# Reviewing antibody swaps against the sulfur carrier protein ThiS

The binder covers a patch of β-sheet, neighboring loops and the glycine-rich C-terminal tail of ThiS, a sulfur carrier protein from Bacillota. Nothing here is measured: all structures and binding effects are computed predictions.

Target sequence: MIVNGKEKKQETPISLTEFLTREGYDGQRVAVEKNGEIIPRAKHPDIQLSDIDTLEIVHFVGGG

Starting antibody Fv: VH: QVQLVQSGAEVKKPGASVKVSCKASGYTSTDYFIHWVRQAPGQGLEWMGWIRANNGETNYAQKVQGRVTMTADTSTSTAYMDLRSLRSDDTAVYYCARIEFGEGEAVWGQGTTVTVSS VL: DIVMTQTPLSLSVTPGQPASISCKSSQSLELIRGLYLLYWYLQKPGQPPQLLIYEASKRASGVPDRFSGSGSGTDFTLKISRVEAEDVGIYYCMQFLQTPLTFGQGTKVEIK

Backbone model:
């Protein structure tokens, strides 16, 4: 899996919510793009990640 | 369906304080932001700040910094905006709003008219 | 602070005719490539603002398709293909990129 241009191995599927929590992100303060598509925050629990995915995670200073 | 219901109109004298409530009805996630936006008579919209309901974190507009306190009570799903040292130019309709990033949905309270006059 | 400038500030429109409102920001509203945090609101008389367009071009839930948003960078446009009586009110653009959140001055749309 590529996260912000860096390789990060993901051997088993994980939800986007679980991934963000594990990596220390505040899910309410980030915008996430998966494989070129913006993922709404409400859909984070429904999105599964695998080792082939590319994520861009941006800190969102607007506060919401 | 989330709704935001605000407290009733207020008439205040200069130097007083006002506390407006904003009760959310709907579901259970407490990790969201409540924005406060005011509108003086015949004027545009002015953002005052936000509160993150889950942890009480706030961000205030510089124009009201030092005079405003925003709080939230998660047990009652109610956010509060307390504006102190009122001046006549604080006369406005005060809105609370729940604005969600990435979604085509925003919820606004009905507005609370605050009139500051001698 | 990001300054939002709307033109025109007032429109008088014959029912069934198109309307166009411009919003310009003092800096780019791009968060990620192709994603612009520009929002359009309608405030009908005596009502709170209601969301019409989010992310520059996406219609909010329940918004008729006669409303469309376009633009990128610093230049954005709201179009109403055929103005109806229920469209009367004040239109605001808003940037959601950074605090403080800022609004355009508003464009009052009236029926002539």
């Amino acid at each position: 899996m590529i996260v912000n241009g860096k390789e990060k191995k993901q051997e088993t599927p994980i939800s986007l919510t679980e991934f963000l929590t594990r990596e220390g992100y505040d899910g309410q303060r980030v915008a996430v793009e998966k494989n070129g598509e913006i993922i709404p925050r409400a859909k984070h629990p429904d999105i599964q990640l695998s080792d082939i995915d590319t994520l861009e995670i941006v800190h969102f200073v607007g506060g919401g | 369906q989330v709704q935001l219901v605000q407290s009733g109109a207020e008439v205040k004298k200069p130097g007083a304080s006002v506390k407006v409530s904003c009760k959310a009805s709907g579901y259970t996630s407490t990790d969201y932001f409540i924005h406060w936006v005011r509108q003086a008579p015949g004027q545009g919209l002015e953002w005052m700040g936000w509160i993150r309901a889950n942890n009480g974190e706030t961000n205030y507009a510089q124009k009201v910094q030092g005079r405003v306190t925003m709080t939230a009570d998660t047990s009652t799903s109610t956010a509060y905006m307390d504006l102190r040292s009122l001046r006549s130019d604080d006369t406005a309709v005060y809105y609370c709003a729940r604005i969600e990033f990435g979604e085509g949905e925003a919820v606004w309270g009905q507005g609370t008219t605050v009139t500051v006059s001698s | 602070d990001i300054v939002m400038t709307q033109t025109p500030l007032s429109l008088s429109v014959t029912p069934g005719q198109p309307a166009s409102i411009s919003c310009k920001s003092s800096q780019s509203l791009e968060l990620i490539r192709g994603l612009y945090l520009l929002y359009w609101y309608l405030q009908k008389p005596g009502q709170p603002p209601q969301l019409l367009i989010y992310e520059a071009s996406k219609r909010a839930s329940g918004v008729p398709d006669r409303f469309s948003g376009s633009g990128s960078g610093t230049d954005f446009t709201l179009k109403i293909s055929r103005v109806e009586a229920e469209d009367v009110g004040i239109y605001y653009c808003m940037q959601f990129l950074q605090t403080p959140l800022t609004f355009g001055q508003g464009t009052k749309v009236e029926i002539k």

Numbering is sequential along each chain and follows no antibody scheme. At the start, the light chain lies against target E33, I38, V58 and F60, the heavy chain meets target D26, Q28, R29 and R41, and both reach the tail, G62 to G64.

## Light-chain F96I

Light-chain F96, in CDR-L3, rests against target F60 and G64. As far as predicted binding goes, F96I is neutral, and the starting design stays. Isoleucine keeps the F60 contact and trades G64 for a backbone-to-backbone hydrogen bond with target G63, suggesting that the ring is dispensable.

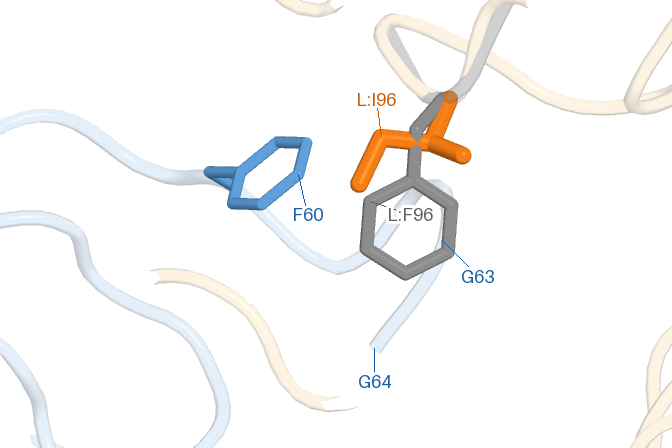
Light-chain F96I near target F60, G63 and G64, with the old side chain gray, the new one orange and target residues blue. Here and below, any dashes link polar atoms that lie close in one sampled model; the text goes by what most predictions agree on, which may be fewer bonds.

## Heavy-chain R52K and light-chain F96W

Heavy-chain R52, in CDR-H2, forms a salt bridge with target D26, touches Q28 and sits near the like-charged R29. It becomes lysine, while light-chain F96, beside the tail, becomes tryptophan. This candidate's predicted affinity is far lower than the starting design's. No reliable pose emerges, so contacts cannot explain the loss.

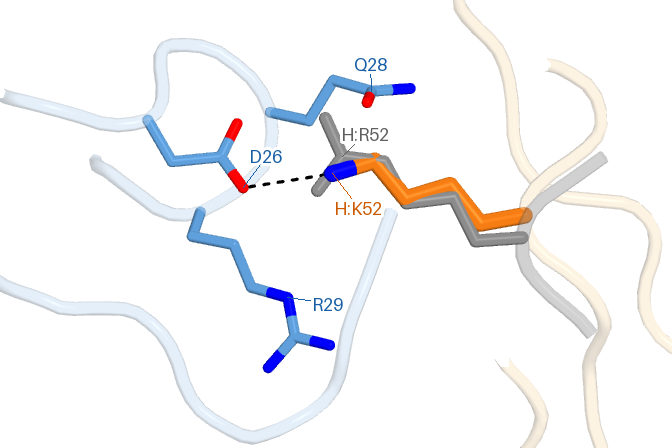
Heavy-chain R52K with target D26, Q28 and R29.

## Light-chain F96Y and L101N

Light-chain F96, against target F60 and G64, gains a hydroxyl, and light-chain L101, which grazes target G62, becomes asparagine. The pair is predicted to preserve affinity and is not adopted. Tyrosine meets target F60 and G63 while asparagine only skims the tail, so some polarity seems tolerable here.

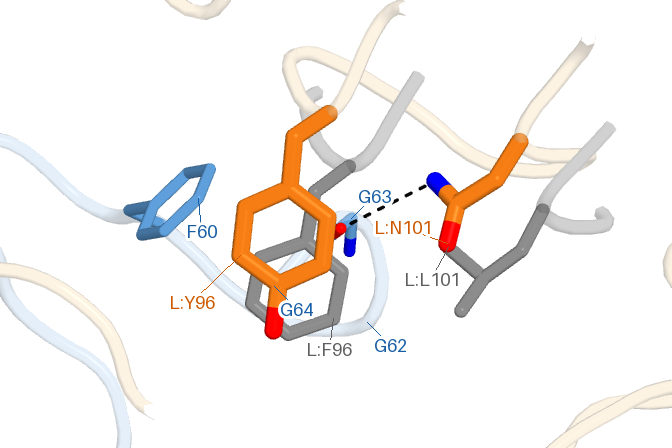
Light-chain F96Y and L101N with target F60 and G62 to G64.

## Heavy-chain R52Y and light-chain I32E

Tyrosine replaces the arginine paired with target D26, and glutamate replaces light-chain I32, which lies on target E33 and V58. For modelled binding, the combination is strongly detrimental. The pose is uncertain. Repulsion between the new glutamate and target E33 is plausible, but cannot be separated from losing the arginine.

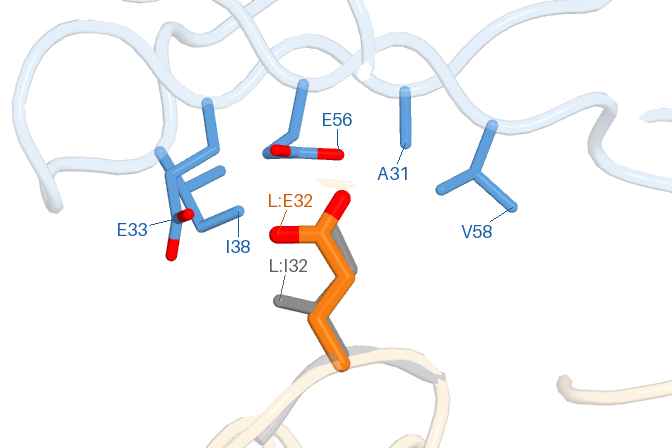
Light-chain I32E, overlaid on the earlier pose, with target E33, E56 and V58.

## Heavy-chain F33N and A53T

Heavy-chain F33, in CDR-H1, leans on target G63 and G64, while heavy-chain A53 has no lasting target contact. With asparagine and threonine in their places, computed affinity is higher, and this becomes the best design so far.

Asparagine hydrogen-bonds to the backbone of target G63; threonine still makes no steady contact. Heavy-chain W50 adds contact with target V61 and a bond to the G62 backbone. Heavy-chain D31 shifts from target Q28 to R41, and heavy-chain R52 loses its salt bridge. Glycines leave their backbone accessible, which probably suits a small polar partner, although neither swap is tested alone.

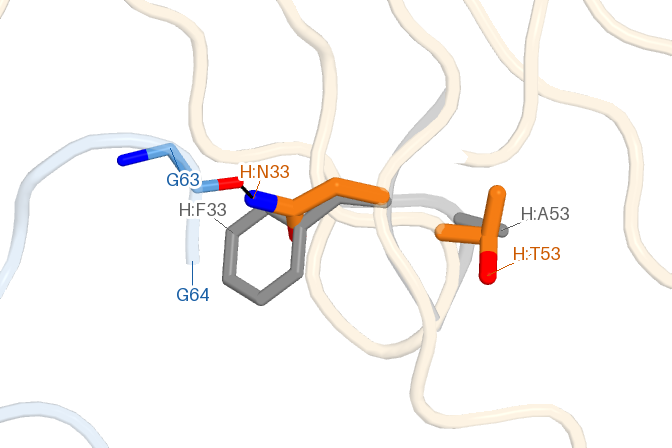
Heavy-chain F33N and A53T with target G63 and G64, the old binder overlaid on the new pose.

## Heavy-chain W50H and light-chain L97V

Heavy-chain W50 now covers target V61 and G63 and bonds to G62; light-chain L97 only brushes target F60 and G62. The candidate is predicted to lower affinity sharply. Both new residues scarcely reach the tail, and heavy-chain N33 and H35 lose their hold on target G63. The large indole may support the whole tail-binding site, though the valine could share the blame.

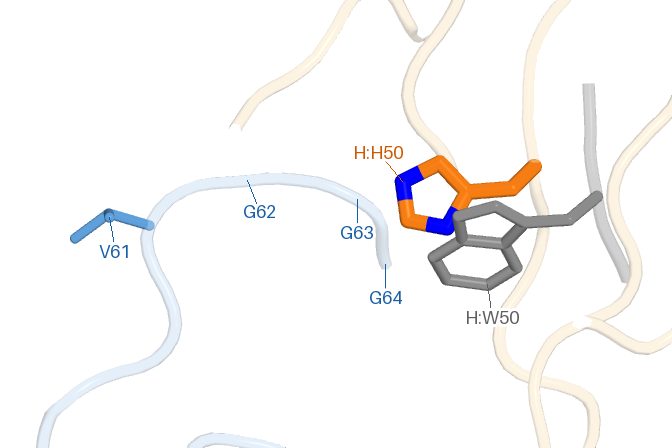
Heavy-chain W50H with target V61 to G64.

## Heavy-chain D31Y and light-chain Q98Y

Tyrosines replace heavy-chain D31, which touches target R41, and light-chain Q98, which grazes target G62. The predicted effect on binding is neutral, and neither is kept. Heavy-chain Y31 spans target Q28, R41 and A42, and heavy-chain N33 and R52 gain bonds to the target G64 backbone. Light-chain Y98 stays peripheral. The added contacts bring no evident advantage.

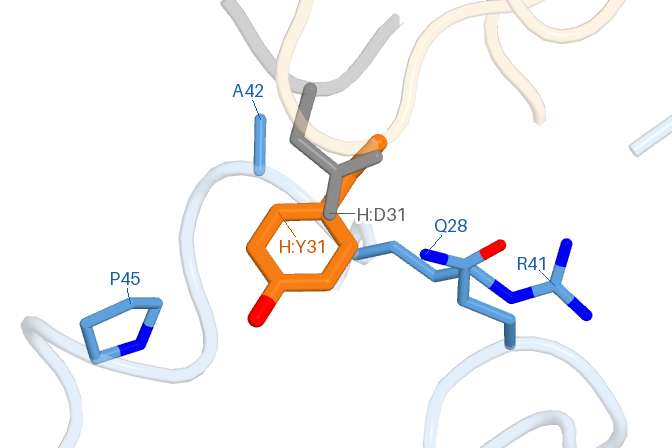
Heavy-chain D31Y with target Q28, R41 and A42.

## Heavy-chain R52Y and light-chain L37W

In the best design so far, heavy-chain R52 hydrogen-bonds to the side chain and backbone of target Q28, and light-chain L37 touches target F60. Expected affinity after both swaps is far lower. Tyrosine still touches target Q28 but makes neither bond. Tryptophan adds target I38, and heavy-chain E100 gains a salt bridge to target R41. The lost bonds, or crowding by tryptophan, may outweigh these gains.

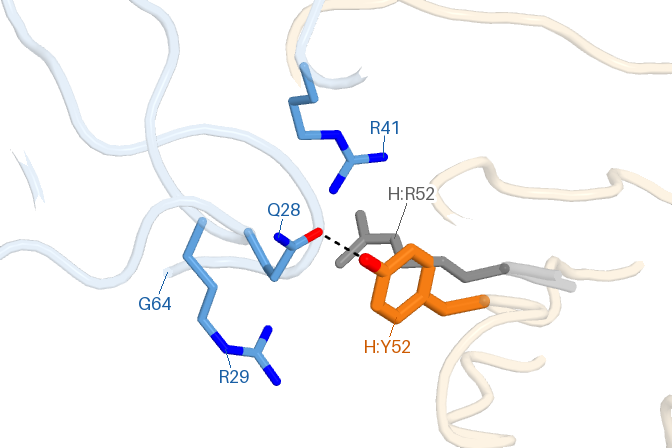
Heavy-chain R52Y with target Q28, R29 and R41.

## Heavy-chain E100W and E103L

Hydrophobic residues replace two CDR-H3 glutamates: heavy-chain E100 skims target P40 and G64, while heavy-chain E103 rests on target P40 and pairs with K43. The prediction classes this candidate as strongly affinity-lowering, with no dependable pose. Removing negative charge near target R41 and K43 is one possible cause, added bulk another.

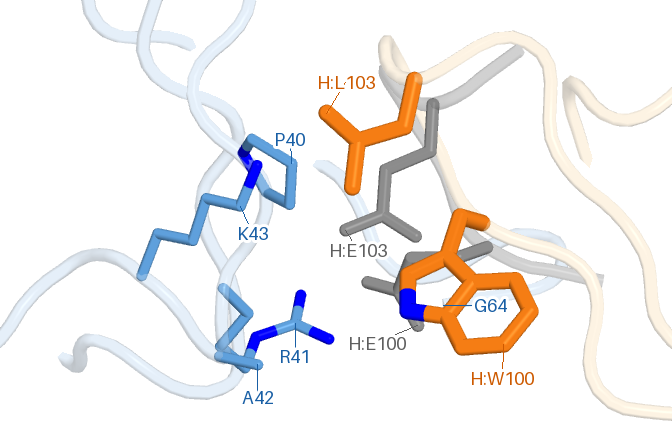
Heavy-chain E100W and E103L, overlaid on the earlier pose, with target P40, R41 and K43.

## Light-chain I32F

Light-chain I32, in CDR-L1, sits on the sheet at target E33, E56 and V58. For predicted binding, phenylalanine is beneficial, and it is carried forward. The ring keeps those contacts and extends to target A31, V32 and I38, although light-chain F96 leaves target F60. This lone swap probably works by spreading a broad nonpolar face across the strands.

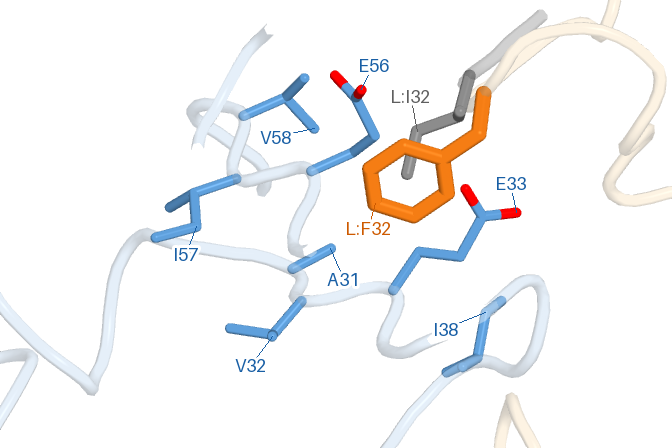
Light-chain I32F with target A31, V32, E33, I38, E56 and V58.

## Heavy-chain N33Y

Heavy-chain N33 now hydrogen-bonds to target R41 and the G63 backbone. With tyrosine, modelled affinity is lower than that of the best design so far. The ring instead meets target V61 and Q28, bonding to the latter's backbone, while heavy-chain W50 loses its contacts with target G62 and G63. Despite new salt bridges elsewhere, an aromatic here appears to unsettle the tail.

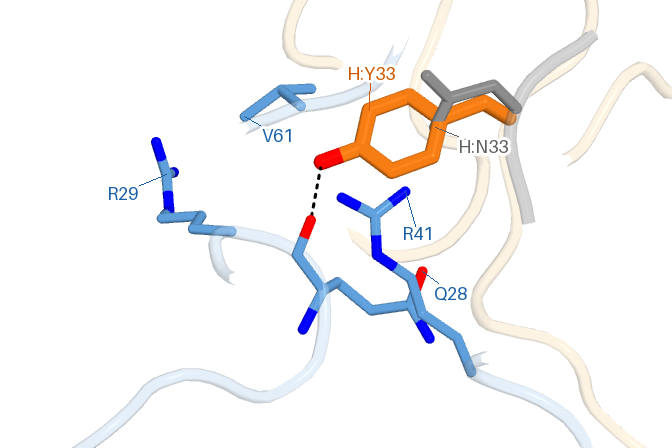
Heavy-chain N33Y with target Q28, R41 and V61, the old binder overlaid on the new pose.

## Heavy-chain N33Y and R52W

The same swap of the tail-binding asparagine now comes with tryptophan at heavy-chain R52, the partner of target Q28. The pair is computed to lower affinity. Tyrosine touches target V61 and tryptophan lies on target Q28 and R29, without the former hydrogen bonds. Since N33Y alone also fares worse, the tryptophan's own effect is unclear.

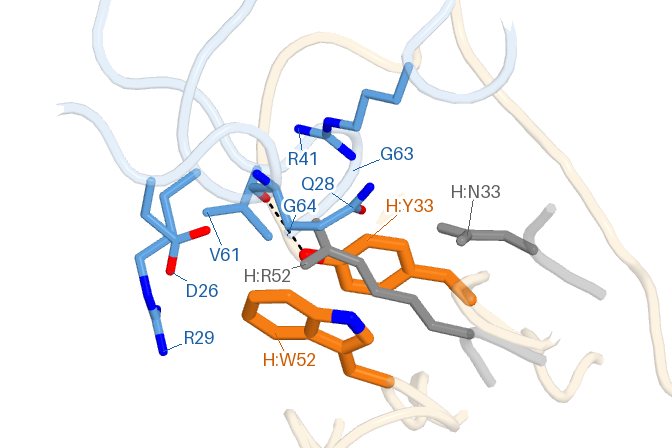
Heavy-chain N33Y and R52W with target Q28, R29, R41, V61 and G63.

## Light-chain F32H and L101N

Light-chain F32 spans the target's sheet, and light-chain L101 now contacts target G63. In terms of expected binding, these polar replacements are detrimental. Histidine retains only target E56 and V58, and asparagine hardly reaches the tail. Lost sheet coverage seems the likelier cause, since L101N is tolerated alongside light-chain F96Y, albeit in the starting design.

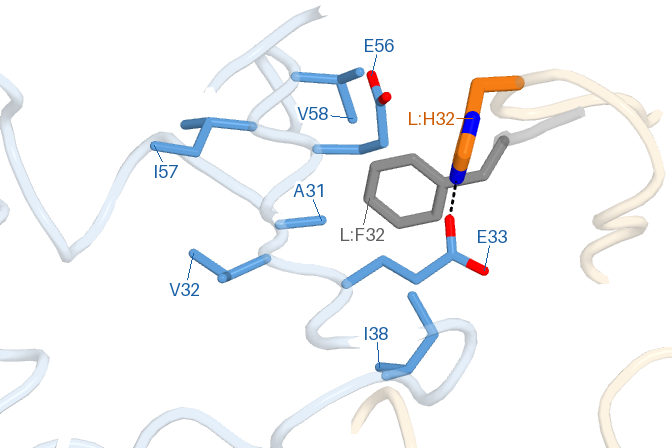
Light-chain F32H with target A31, E33, I38, E56 and V58.

## Heavy-chain F101L and light-chain F96M

Heavy-chain F101 touches target A31, I38 and F60; light-chain F96 lies against target G63 and G64, with a backbone bond to G63. The candidate's predicted affinity is higher, and both swaps are kept. Leucine retains target I38 and F60, and methionine retains G63 and its bond. The contacts do not explain the gain; more flexible side chains may simply fit more easily.

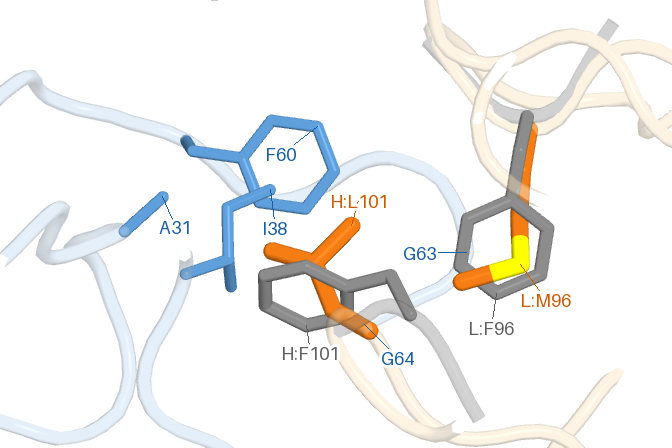
Heavy-chain F101L and light-chain F96M with target I38, F60 and G63.

## Heavy-chain G102H

Heavy-chain G102, in CDR-H3, lightly brushes target I38 and P40. G102H is predicted to be strongly affinity-lowering. Histidine does make contact with target E37 and I38, but heavy-chain E103 comes away from target P40. The loop may need glycine's small size or backbone freedom.

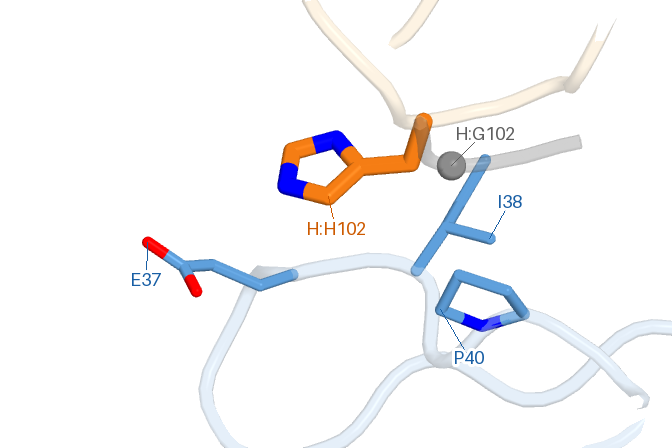
Heavy-chain G102H with target E37, I38 and P40.

## Heavy-chain I99L and L101T

Heavy-chain I99 grazes target G63, and heavy-chain L101 sits against target I38 and F60. For computed binding, the swaps are neutral and are left behind. Both positions keep their contacts, suggesting that a smaller side chain suffices at heavy-chain 101.

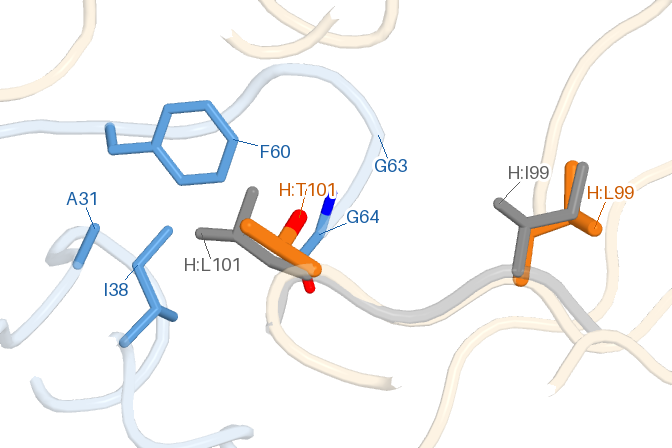
Heavy-chain I99L and L101T with target I38, F60 and G63.

## Heavy-chain R98K

Heavy-chain R98, at the base of CDR-H3, has no persistent target contact. With lysine, predicted affinity is about the same, so arginine stays. Lysine also makes no steady contact and preserves the charge, which probably explains the result.

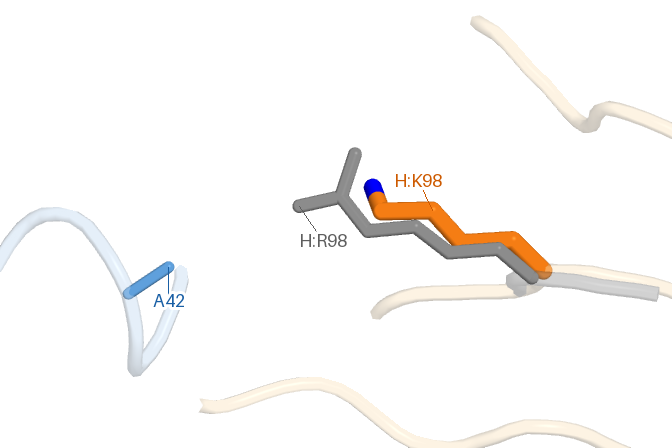
Heavy-chain R98K with target A42.

## Heavy-chain F33N, A53T and F101L with light-chain I32F and F96M

The best design overall carries these five swaps. It is predicted to bind far better than the start, with a confidently modelled interface.

Final sequence: VH: QVQLVQSGAEVKKPGASVKVSCKASGYTSTDYNIHWVRQAPGQGLEWMGWIRTNNGETNYAQKVQGRVTMTADTSTSTAYMDLRSLRSDDTAVYYCARIELGEGEAVWGQGTTVTVSS VL: DIVMTQTPLSLSVTPGQPASISCKSSQSLELFRGLYLLYWYLQKPGQPPQLLIYEASKRASGVPDRFSGSGSGTDFTLKISRVEAEDVGIYYCMQMLQTPLTFGQGTKVEIK

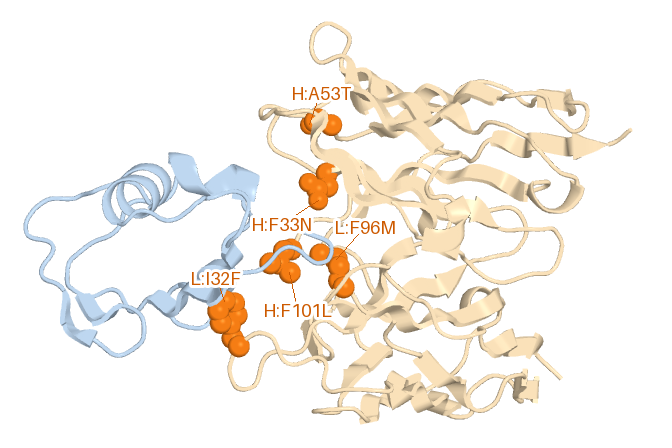
The whole final complex, with ThiS pale blue, the binder pale orange and side chains that differ from the start as orange spheres.

On the ThiS sheet, the predictions favor nonpolar coverage: phenylalanine at light-chain 32, with light-chain L31, L35 and L37 around target I38, V58 and F60. Heavy-chain 101 and light-chain 96 need no ring, and do best as a leucine and methionine pair.

Along the tail, they favor hydrogen bonds to the target backbone, supplied by the small heavy-chain N33, its neighbor H35, the broad heavy-chain W50 and the backbone of light-chain M96. At the polar edge, they favor retaining heavy-chain R52 against target Q28, with heavy-chain acids near target R29, R41 and K43, although none of these is tested alone and heavy-chain D31 appears replaceable.

The predictions argue against an aromatic at heavy-chain 33 and bulk at heavy-chain 102. Paired swaps also caution against polar or acidic residues at light-chain 32, shrinking heavy-chain W50, and making both heavy-chain E100 and E103 hydrophobic.